Minibinder variants against a CutC homolog

A glutamate in the target's first strand lay at the heart of the site, reached by side chains from both strands of the starting binder. The target was the copper homeostasis protein CutC homolog from Gammaproteobacteria, and the sequence used may represent only one domain of it. Every structure and effect described here was computed, and none was measured.

Target sequence: MALLEICCYSMECALTAQRNGADRIELCAAPKEGGLTPSLGVLRSVREHITIPVHPIIRPRGGDFYYTDGEFAAMLEDIRLVRELGFPGLVTGVLTLDGDVDMLRMEKIMAAAGPLAVTFHRAFDMCANSFNALKNLADAGVARVLTSGQNPMRRKVYQ

Starting binder, 64 residues: SDNVSINVNALSLRDAAEGVRQTRPGRPAIAAARFEDLLRRNGEDRERVTDAVSTGRIELRFAR

Structure prediction before any mutation:
């Protein structure tokens, strides 16, 4: 049974997707950046008005997925906020400078998320060895991976 | 047995509505095609990928 998830960039789009029979929402801001963390106001509004599962993205900026310590600390704070607001899951991703999944940071993400279902987002497609990434993420307790299923082009790392 | 989902990007209210209506009937075929692409990508580890998904250890979300 394949669920239908709609990636929405506003509360109004999430309402529209729900009304039309979507099974789950991935909630983002900043579509031109490929999806960034929604504002607190949008998060609160969605919790009040959307009844199907919503998984907000935790992504502090556009560009690559190799974050500074300050950017990563902000991600952890946003994860704690999303958890406190009662969302059932979240979407995020972190890579090392070499383009591998950063498993040390993923451990901190999983600890901060606690019981929330964590999805590793499309940064997965940038990994050279997708099986190693998949195995490591599964062992860390990641619930889901977002992928195109196709081999990534290295030039796509900035999308 | 299939822990998979289809993710559709919706840049507008129309995209949200049409994304649901256009994708819902084709979900099984889209999911099957994307899963086959992933298996091709992981040829030597095919059985491990299939086992991870089939045991419910991890759900694959396939971008449309």
């Amino acid at each position: 049974m394949a669920l239908l998830e709609i990636c929405c960039y506003s509360m109004e789009c999430a309402l529209t997707a729900q009304r039309n029979g979507a099974d789950r929402i991935e909630l983002c801001a900043a579509p031109k950046e490929g999806g960034l963390t929604p504002s607190l106001g949008v998060l609160r509004s969605v919790r009040e008005h959307i009844t199907i599962p919503v998984h907000p993205i935790i992504r502090p900026r556009g560009g690559d997925f190799y974050y500074t310590d300050g950017e990563f600390a902000a991600m952890l704070e946003d994860i704690r906020l999303v958890r406190e607001l009662g969302f059932p899951g979240l979407v995020t991703g972190v890579l090392t400078l070499d383009g591998d999944v950063d498993m040390l940071r993923m451990e901190k993400i999983m600890a901060a998320a606690g019981p929330l279902a964590v999805t590793f987002h499309r940064a997965f497609d940038m990994c050279a060895n997708s099986f190693n990434a998949l195995k490591n993420l599964a062992d860390a307790g990641v619930a889901r991976v977002l992928t195109s299923g196709q081999n990534p082009m290295r030039r796509k790392v900035y999308q | 047995s299939d822990n998979v989902s289809i993710n559709v990007n919706a840049l507008s209210l129309r995209d949200a509505a049409e994304g649901v209506r256009q994708t819902r009937p084709g979900r099984p075929a889209i999911a099957a095609a994307r899963f086959e692409d992933l298996l091709r990508r992981n040829g030597e580890d095919r059985e491990r990928v299939t086992d991870a998904v089939s045991t419910g250890r991890i759900e694959l979300r396939f971008a449309r």

The binder's first strand paired with the target's backbone from Leu3 to Cys7, and its second from Ala143 to Thr147. Its first helix lay against target Leu4, Ile6 and the helix bearing Cys13 and Asn20, while its third met target Phe131 and Leu134. Each variant was made from, and compared with, the best design so far, called the incumbent.

1. Note on A17Q+L60R: predicted binding went down sharply. Binder Ala17 had only grazed target Thr16 and Asn20, and binder Leu60 had sat loosely by target Leu134 and Val145. The variant could not be placed reliably on the target. A charge beside those hydrophobic residues may have been costly, but neither mutation was tested alone. The starting design remained the incumbent.

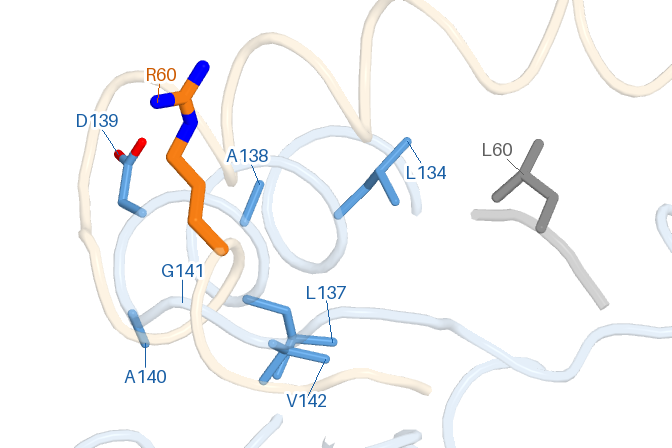
L60R laid onto the earlier design's pose, with the old side chain gray, the new one orange and target residues, including Leu134, Leu137 and Ala138, blue. These views use one predicted model apiece and draw its polar contacts as dashes; some don't hold up in repeat predictions, and the text doesn't count them.

2. There was reason to expect that D45V+V49F made binding to the target weaker. Binder Asp45 and Val49 had both rested against target Phe131, with the valine also reaching Leu134. No dependable structure of the new complex emerged, so crowding by the larger phenylalanine was only a possible explanation. The pair was dropped.

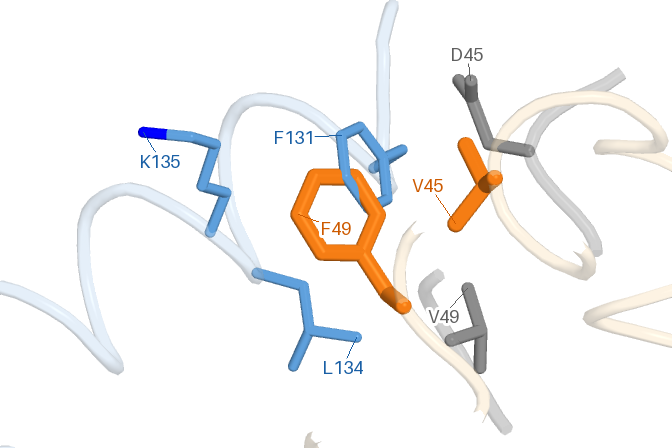
D45V+V49F laid onto the earlier design's pose, beside target Phe131, Leu134 and Lys135.

3. Under S5A+L38H, predicted affinity for the target went down. Binder Ser5 had touched target Leu3 and hydrogen-bonded to target Arg24, while binder Leu38 had made a backbone hydrogen bond with target Gly149. Alanine removed a hydroxyl and histidine made a hydrophobic position more polar. Either could have mattered, but the variant's placement was uncertain, and neither was kept.

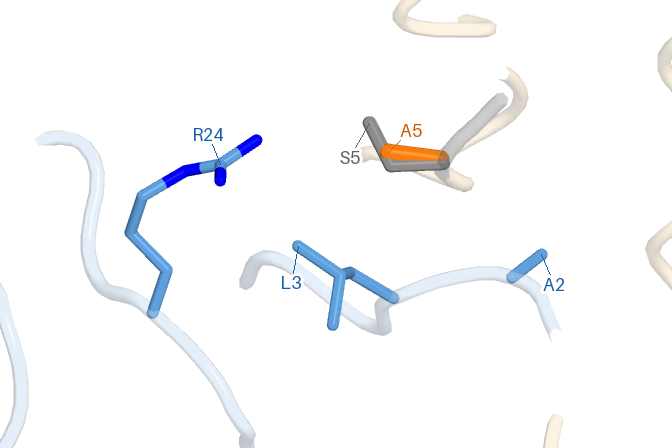
S5A with target Ala2, Leu3 and Arg24.

4. Variant N9H+F62L decreased predicted affinity relative to the incumbent. Binder Asn9 had lain against target Tyr9 and hydrogen-bonded to it, and binder Phe62 had leaned on target Thr147. Both pairing strands changed at once, and without a trustworthy bound structure the loss could not be traced to either. The starting design stayed.

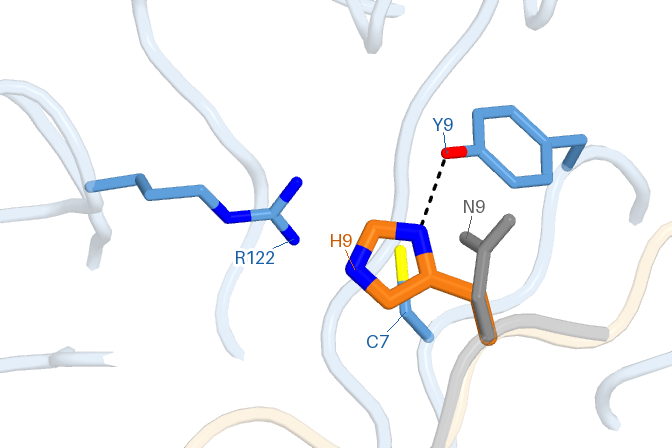
N9H with target Cys7, Tyr9 and Arg122.

5. With V49I+R61V, modelled binding came out far stronger than for the incumbent. Binder Arg61 had formed a salt bridge with target Glu5 and a hydrogen bond with Thr119, but had also sat near the like charge of target Arg24. Valine gave these up while keeping the backbone pairing and the packing against target Arg144 and Leu146. Binder Ile49 stayed on target Phe131 and traded Leu134 for Met153. Relief of repulsion and valine's preference for strands were plausible causes, though the credit could not be divided between the mutations. Both were carried forward.

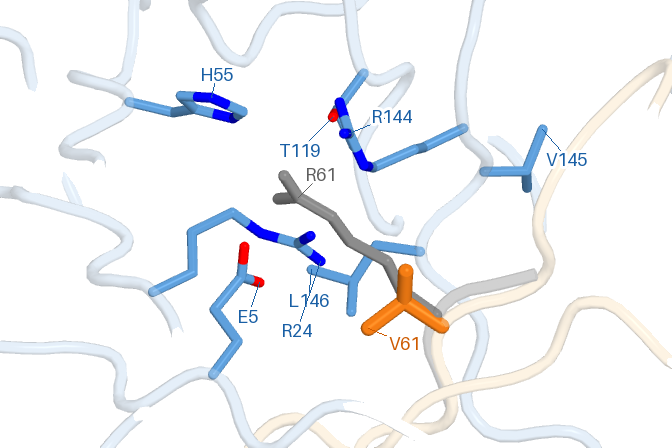
R61V with target Glu5, Arg24, Thr119, Arg144 and Leu146.

6. Note on L13K+E59W: predicted binding went down. Binder Lys13 kept leucine's contacts with target Glu12 and Cys13 and added Thr16. Binder Trp59 preserved the backbone pairing but lost glutamate's salt bridges to target Arg24 and Arg144. Leaving those arginines without their acidic partner seemed the likelier cost, although it was not isolated. The incumbent stood.

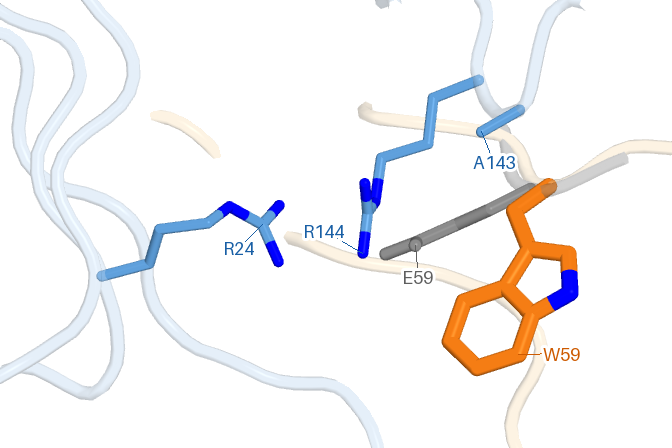
E59W with target Arg24, Ala143 and Arg144.

7. There was reason to expect that V20H+I58F made binding much weaker. Binder Val20 had nestled among target Leu4, Ile6, Ala17 and Asn20 through Ala22, whereas histidine here touched only Leu4. At binder position 58, phenylalanine kept target Leu134 and Ala138 and gained Ala143, but lost Leu137, Val142, Arg144 and Val145. The ring may have fitted poorly between the target's helix and strand, although packing had thinned at both sites. Neither mutation was kept.

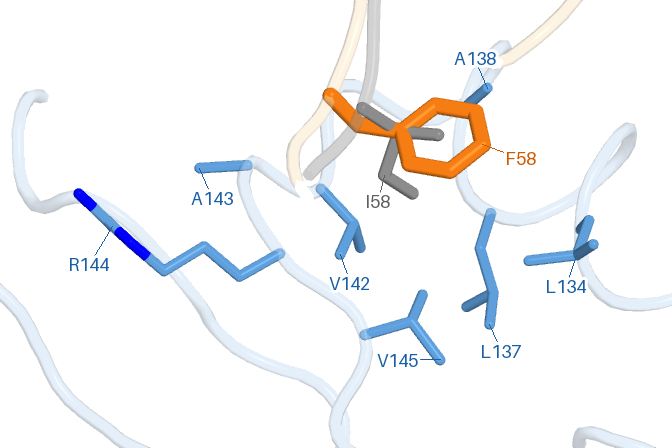
I58F with target Leu134, Leu137, Ala138, Val142 and Val145.

8. Under L13P+R27L, computed affinity for the target went up. Binder Pro13 retained target Glu12 and Cys13 and added Thr16. Binder Leu27 still covered target Ala2, Leu3 and Leu4, without arginine's hydrogen bond to the Ala2 backbone or its salt bridge to Asp23. Binder Arg24 took over that bridge, so the nonpolar patch may have gained a better-matched partner at little electrostatic cost. The two mutations entered the incumbent together, their separate shares unknown.

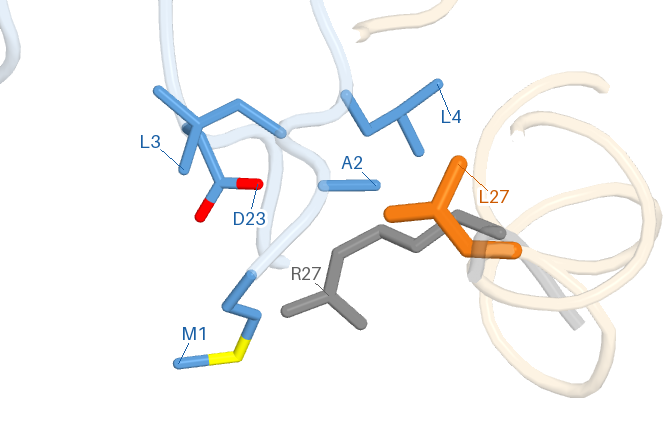
R27L with target Ala2, Leu3, Leu4 and Asp23.

9. Variant L38F increased predicted affinity relative to the incumbent. By this stage binder Leu38 had no consistent contact with the target, whereas phenylalanine reached target Phe124. As the only mutation, it accounted for the gain, probably because the larger side chain spanned a gap and brought aromatic surfaces together. It was carried forward.

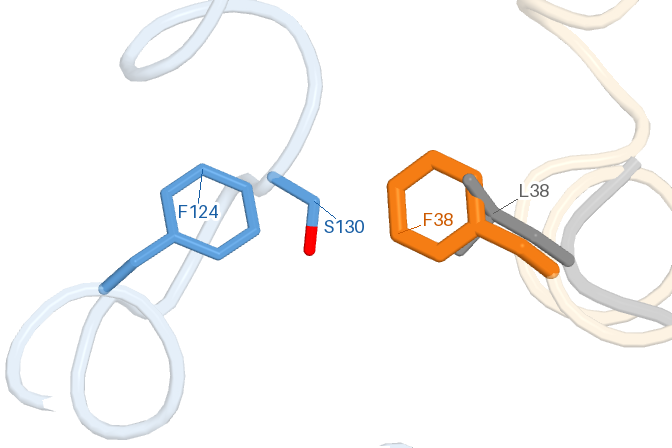
L38F with target Phe124 and Ser130.

10. With L27H+I58V, modelled binding came out weaker than for the incumbent. Binder His27 kept the packing on target Ala2 through Leu4 and added a hydrogen bond to the Ala2 backbone. The shorter binder Val58 lost target Val145 while holding Leu134, Ala138 and Arg144. A polar ring may have suited the nonpolar patch less well than leucine, though the trimmed packing could also have contributed. Both were dropped.

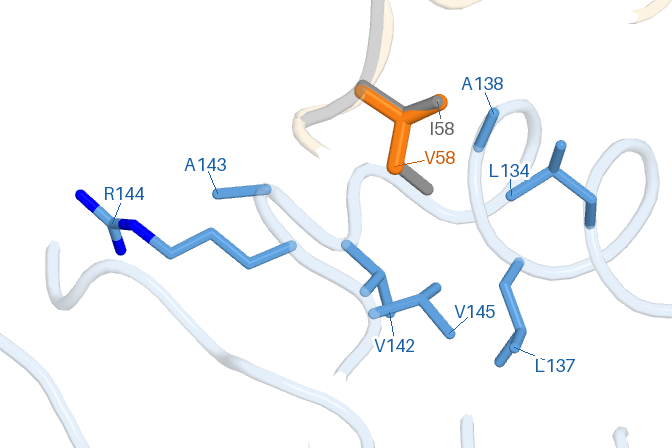
I58V with target Leu134, Ala138, Arg144 and Val145.

11. Note on N7H: predicted binding stayed about the same. Binder Asn7 had hydrogen-bonded to target Glu5 and Glu26. Histidine kept the bond to Glu5 and lay against target Cys7, Glu26 and Leu146, apparently exchanging a polar interaction for packing of similar worth. The incumbent kept asparagine.

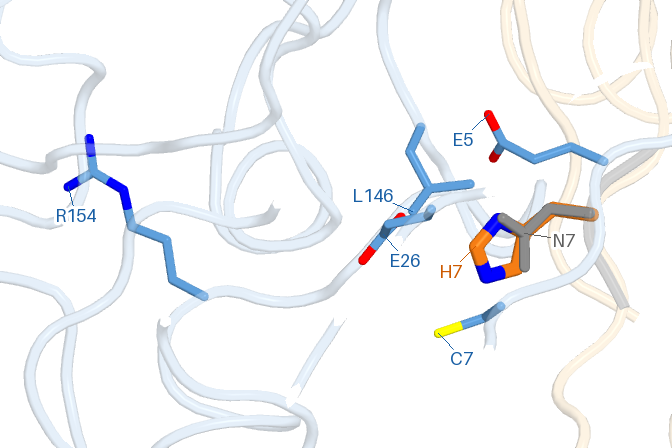
N7H with target Glu5, Cys7, Glu26 and Leu146.

12. There was reason to expect that V20H+V61L made binding neither appreciably stronger nor weaker. Binder His20 lost target Ile6, but this time held Leu4 and Asn20 through Ala22, and hydrogen-bonded to the backbone of Asn20 and Gly21. Binder Leu61 kept valine's contacts and added target Glu5. This tolerance of histidine suggested that the loss in variant 7 owed more to I58F, or to that combination. The incumbent was unchanged.

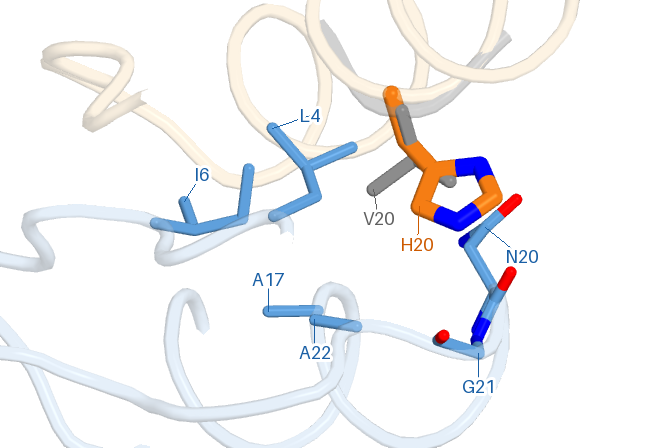
V20H with target Leu4, Ile6, Asn20, Gly21 and Ala22.

13. Under I6M+D45I, expected affinity for the target went down. Binder Met6 made the same backbone hydrogen bonds to target Leu3 and Glu5 as isoleucine, and binder Ile45 rested on target Phe131 as aspartate had. The contacts did not explain the decline, and the pair was dropped.

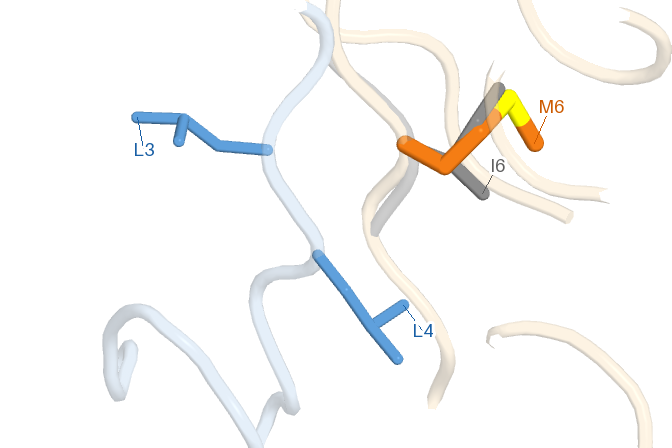
I6M with target Leu3 and Leu4.

14. Variant L11Y+V20T roughly matched the incumbent in predicted affinity. Binder Tyr11 lay against target Tyr9 and Pro31, just as leucine had. Binder Thr20 held target Leu4, Asn20 and Gly21 but lost Ile6 and Ala22, while binder Arg21 gained a hydrogen bond to target Asn20. Threonine's valine-like shape may have preserved enough of the fit. Neither mutation was adopted.

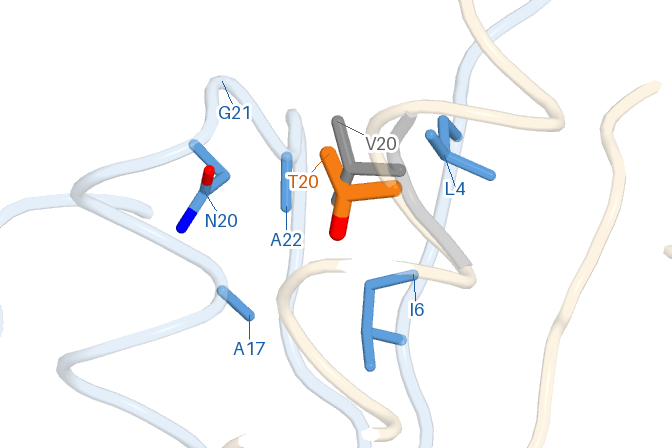
V20T with target Leu4, Ile6, Asn20, Gly21 and Ala22.

15. With R24W, computed binding came out about equal to the incumbent's. Binder Arg24 had touched target Leu4, hydrogen-bonded to the Gly21 backbone and formed a salt bridge with Asp23. Tryptophan simply lay against Leu4 and Asp23. Either its broad ring made up for the polar interactions or they had been worth little. Arginine stayed.

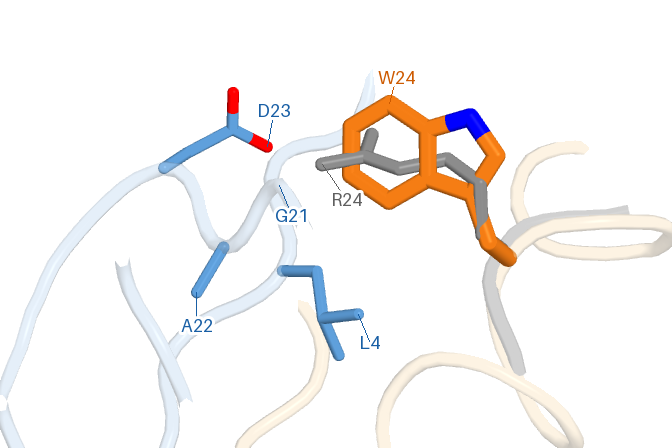
R24W with target Leu4, Gly21, Ala22 and Asp23.

16. Note on V4I+R34K: predicted binding stayed essentially put. Binder Val4 had only brushed target Ala2 and Leu3, whereas Ile4 paired its backbone with Leu3. Binder Lys34 lost arginine's hydrogen bond to the backbone of target Ser148 and found no lasting substitute. The changes may have cancelled, or each may have been minor. Neither was kept.

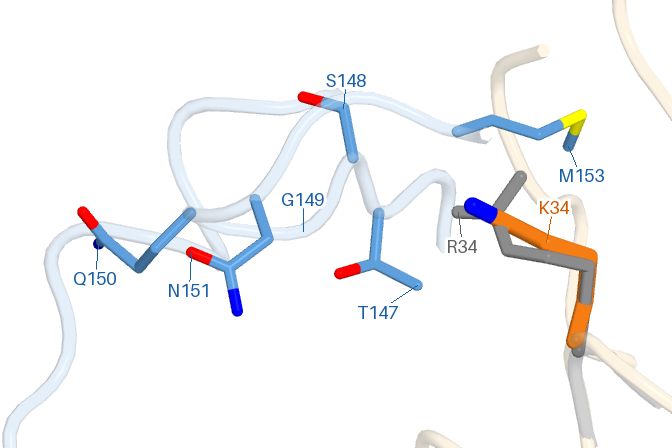
R34K with target Thr147, Ser148, Gly149 and Gln150.

17. There was reason to expect that L11S+I58V left binding about as strong as before. Binder Ser11 scarcely reached target Tyr9 and lost Pro31, and binder Val58 again lost target Val145. These contacts therefore appeared dispensable, which pointed to L27H as the more likely source of the decline in variant 10. The incumbent stood.

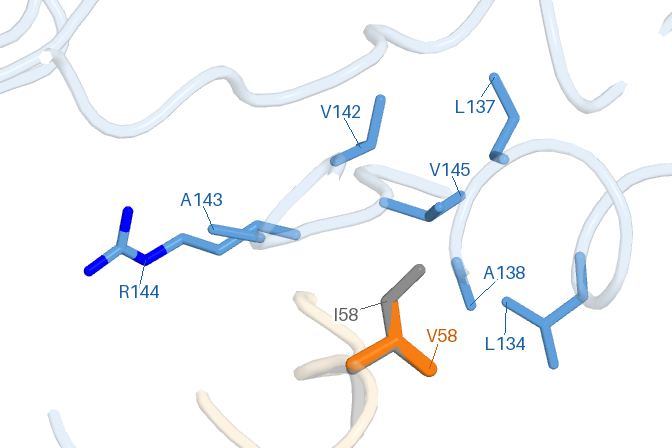
I58V with target Leu134, Leu137, Ala138 and Val145.

18. Under L27F+L60F, predicted affinity for the target went down. Binder Phe27 covered target Ala2 through Leu4 as leucine had, and binder Phe60 turned a glancing approach into packing against target Leu134, Val145 and Thr147. Elsewhere, binder Ile6 gained contact with target Leu4 while binder Val20 lost it. The mostly richer contacts did not account for the loss, though the bulky rings may have strained the fit. Both were dropped.

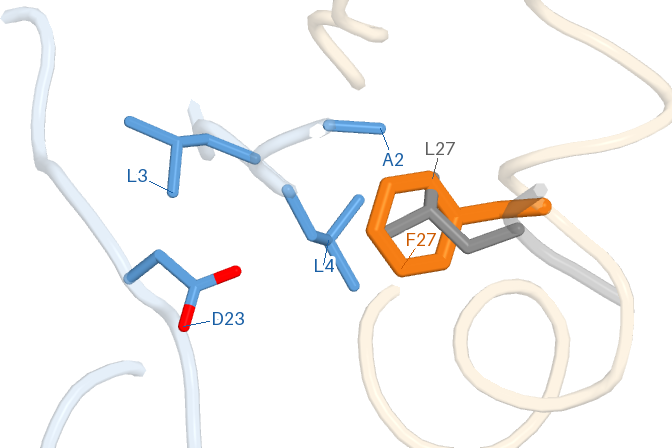
L27F with target Ala2, Leu3, Leu4 and Asp23.

The best design overall was variant 9, which carried L13P+R27L+L38F+V49I+R61V. It was predicted to bind far better than the start, and its interface was modelled with confidence.

Final binder: SDNVSINVNALSPRDAAEGVRQTRPGLPAIAAARFEDFLRRNGEDRERITDAVSTGRIELVFAR

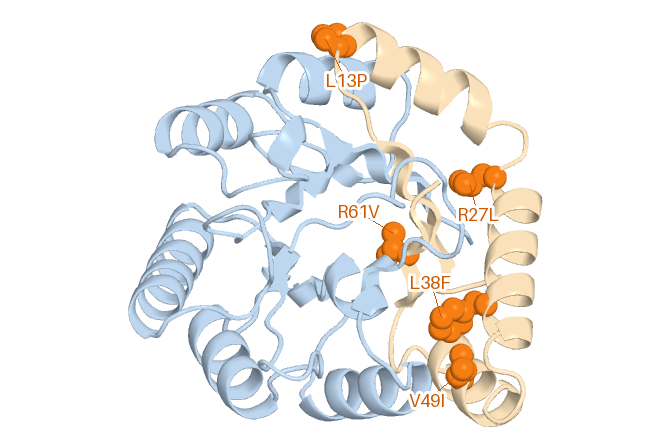
The whole final complex, with the target pale blue, the binder pale orange and the side chains that differ from the start as orange spheres.

The predictions favored a binder that paired with both target strands, through the backbone of binder positions 6, 8 and 10 on one side and 59, 61 and 63 on the other. On those strands they favored asparagine or histidine at 7, facing target Glu5, and glutamate at 59, facing target Arg24 and Arg144. Beside that basic patch, position 61 was best served by an uncharged aliphatic residue, valine or leucine.

Around the strands, the favored designs had hydrophobic side chains sized to their sites: leucine at 27 against target Ala2 through Leu4, isoleucine at 49 against target Phe131, and isoleucine or valine at 58 against target Leu134 and Ala138. Proline at 13 accompanied one gain, but phenylalanine at 38, against target Phe124, was the only improvement tied to a single mutation. Binder positions 11, 20 and 24 accepted varied chemistry in at least some combinations.

The predictions argued against a positive charge at binder position 60 or 61, loss of the acid at 59, and rings at 27, 58 or 60, although each of these cautions rested on paired mutations. They favored matching the target's local shape and charge over simply adding contacts.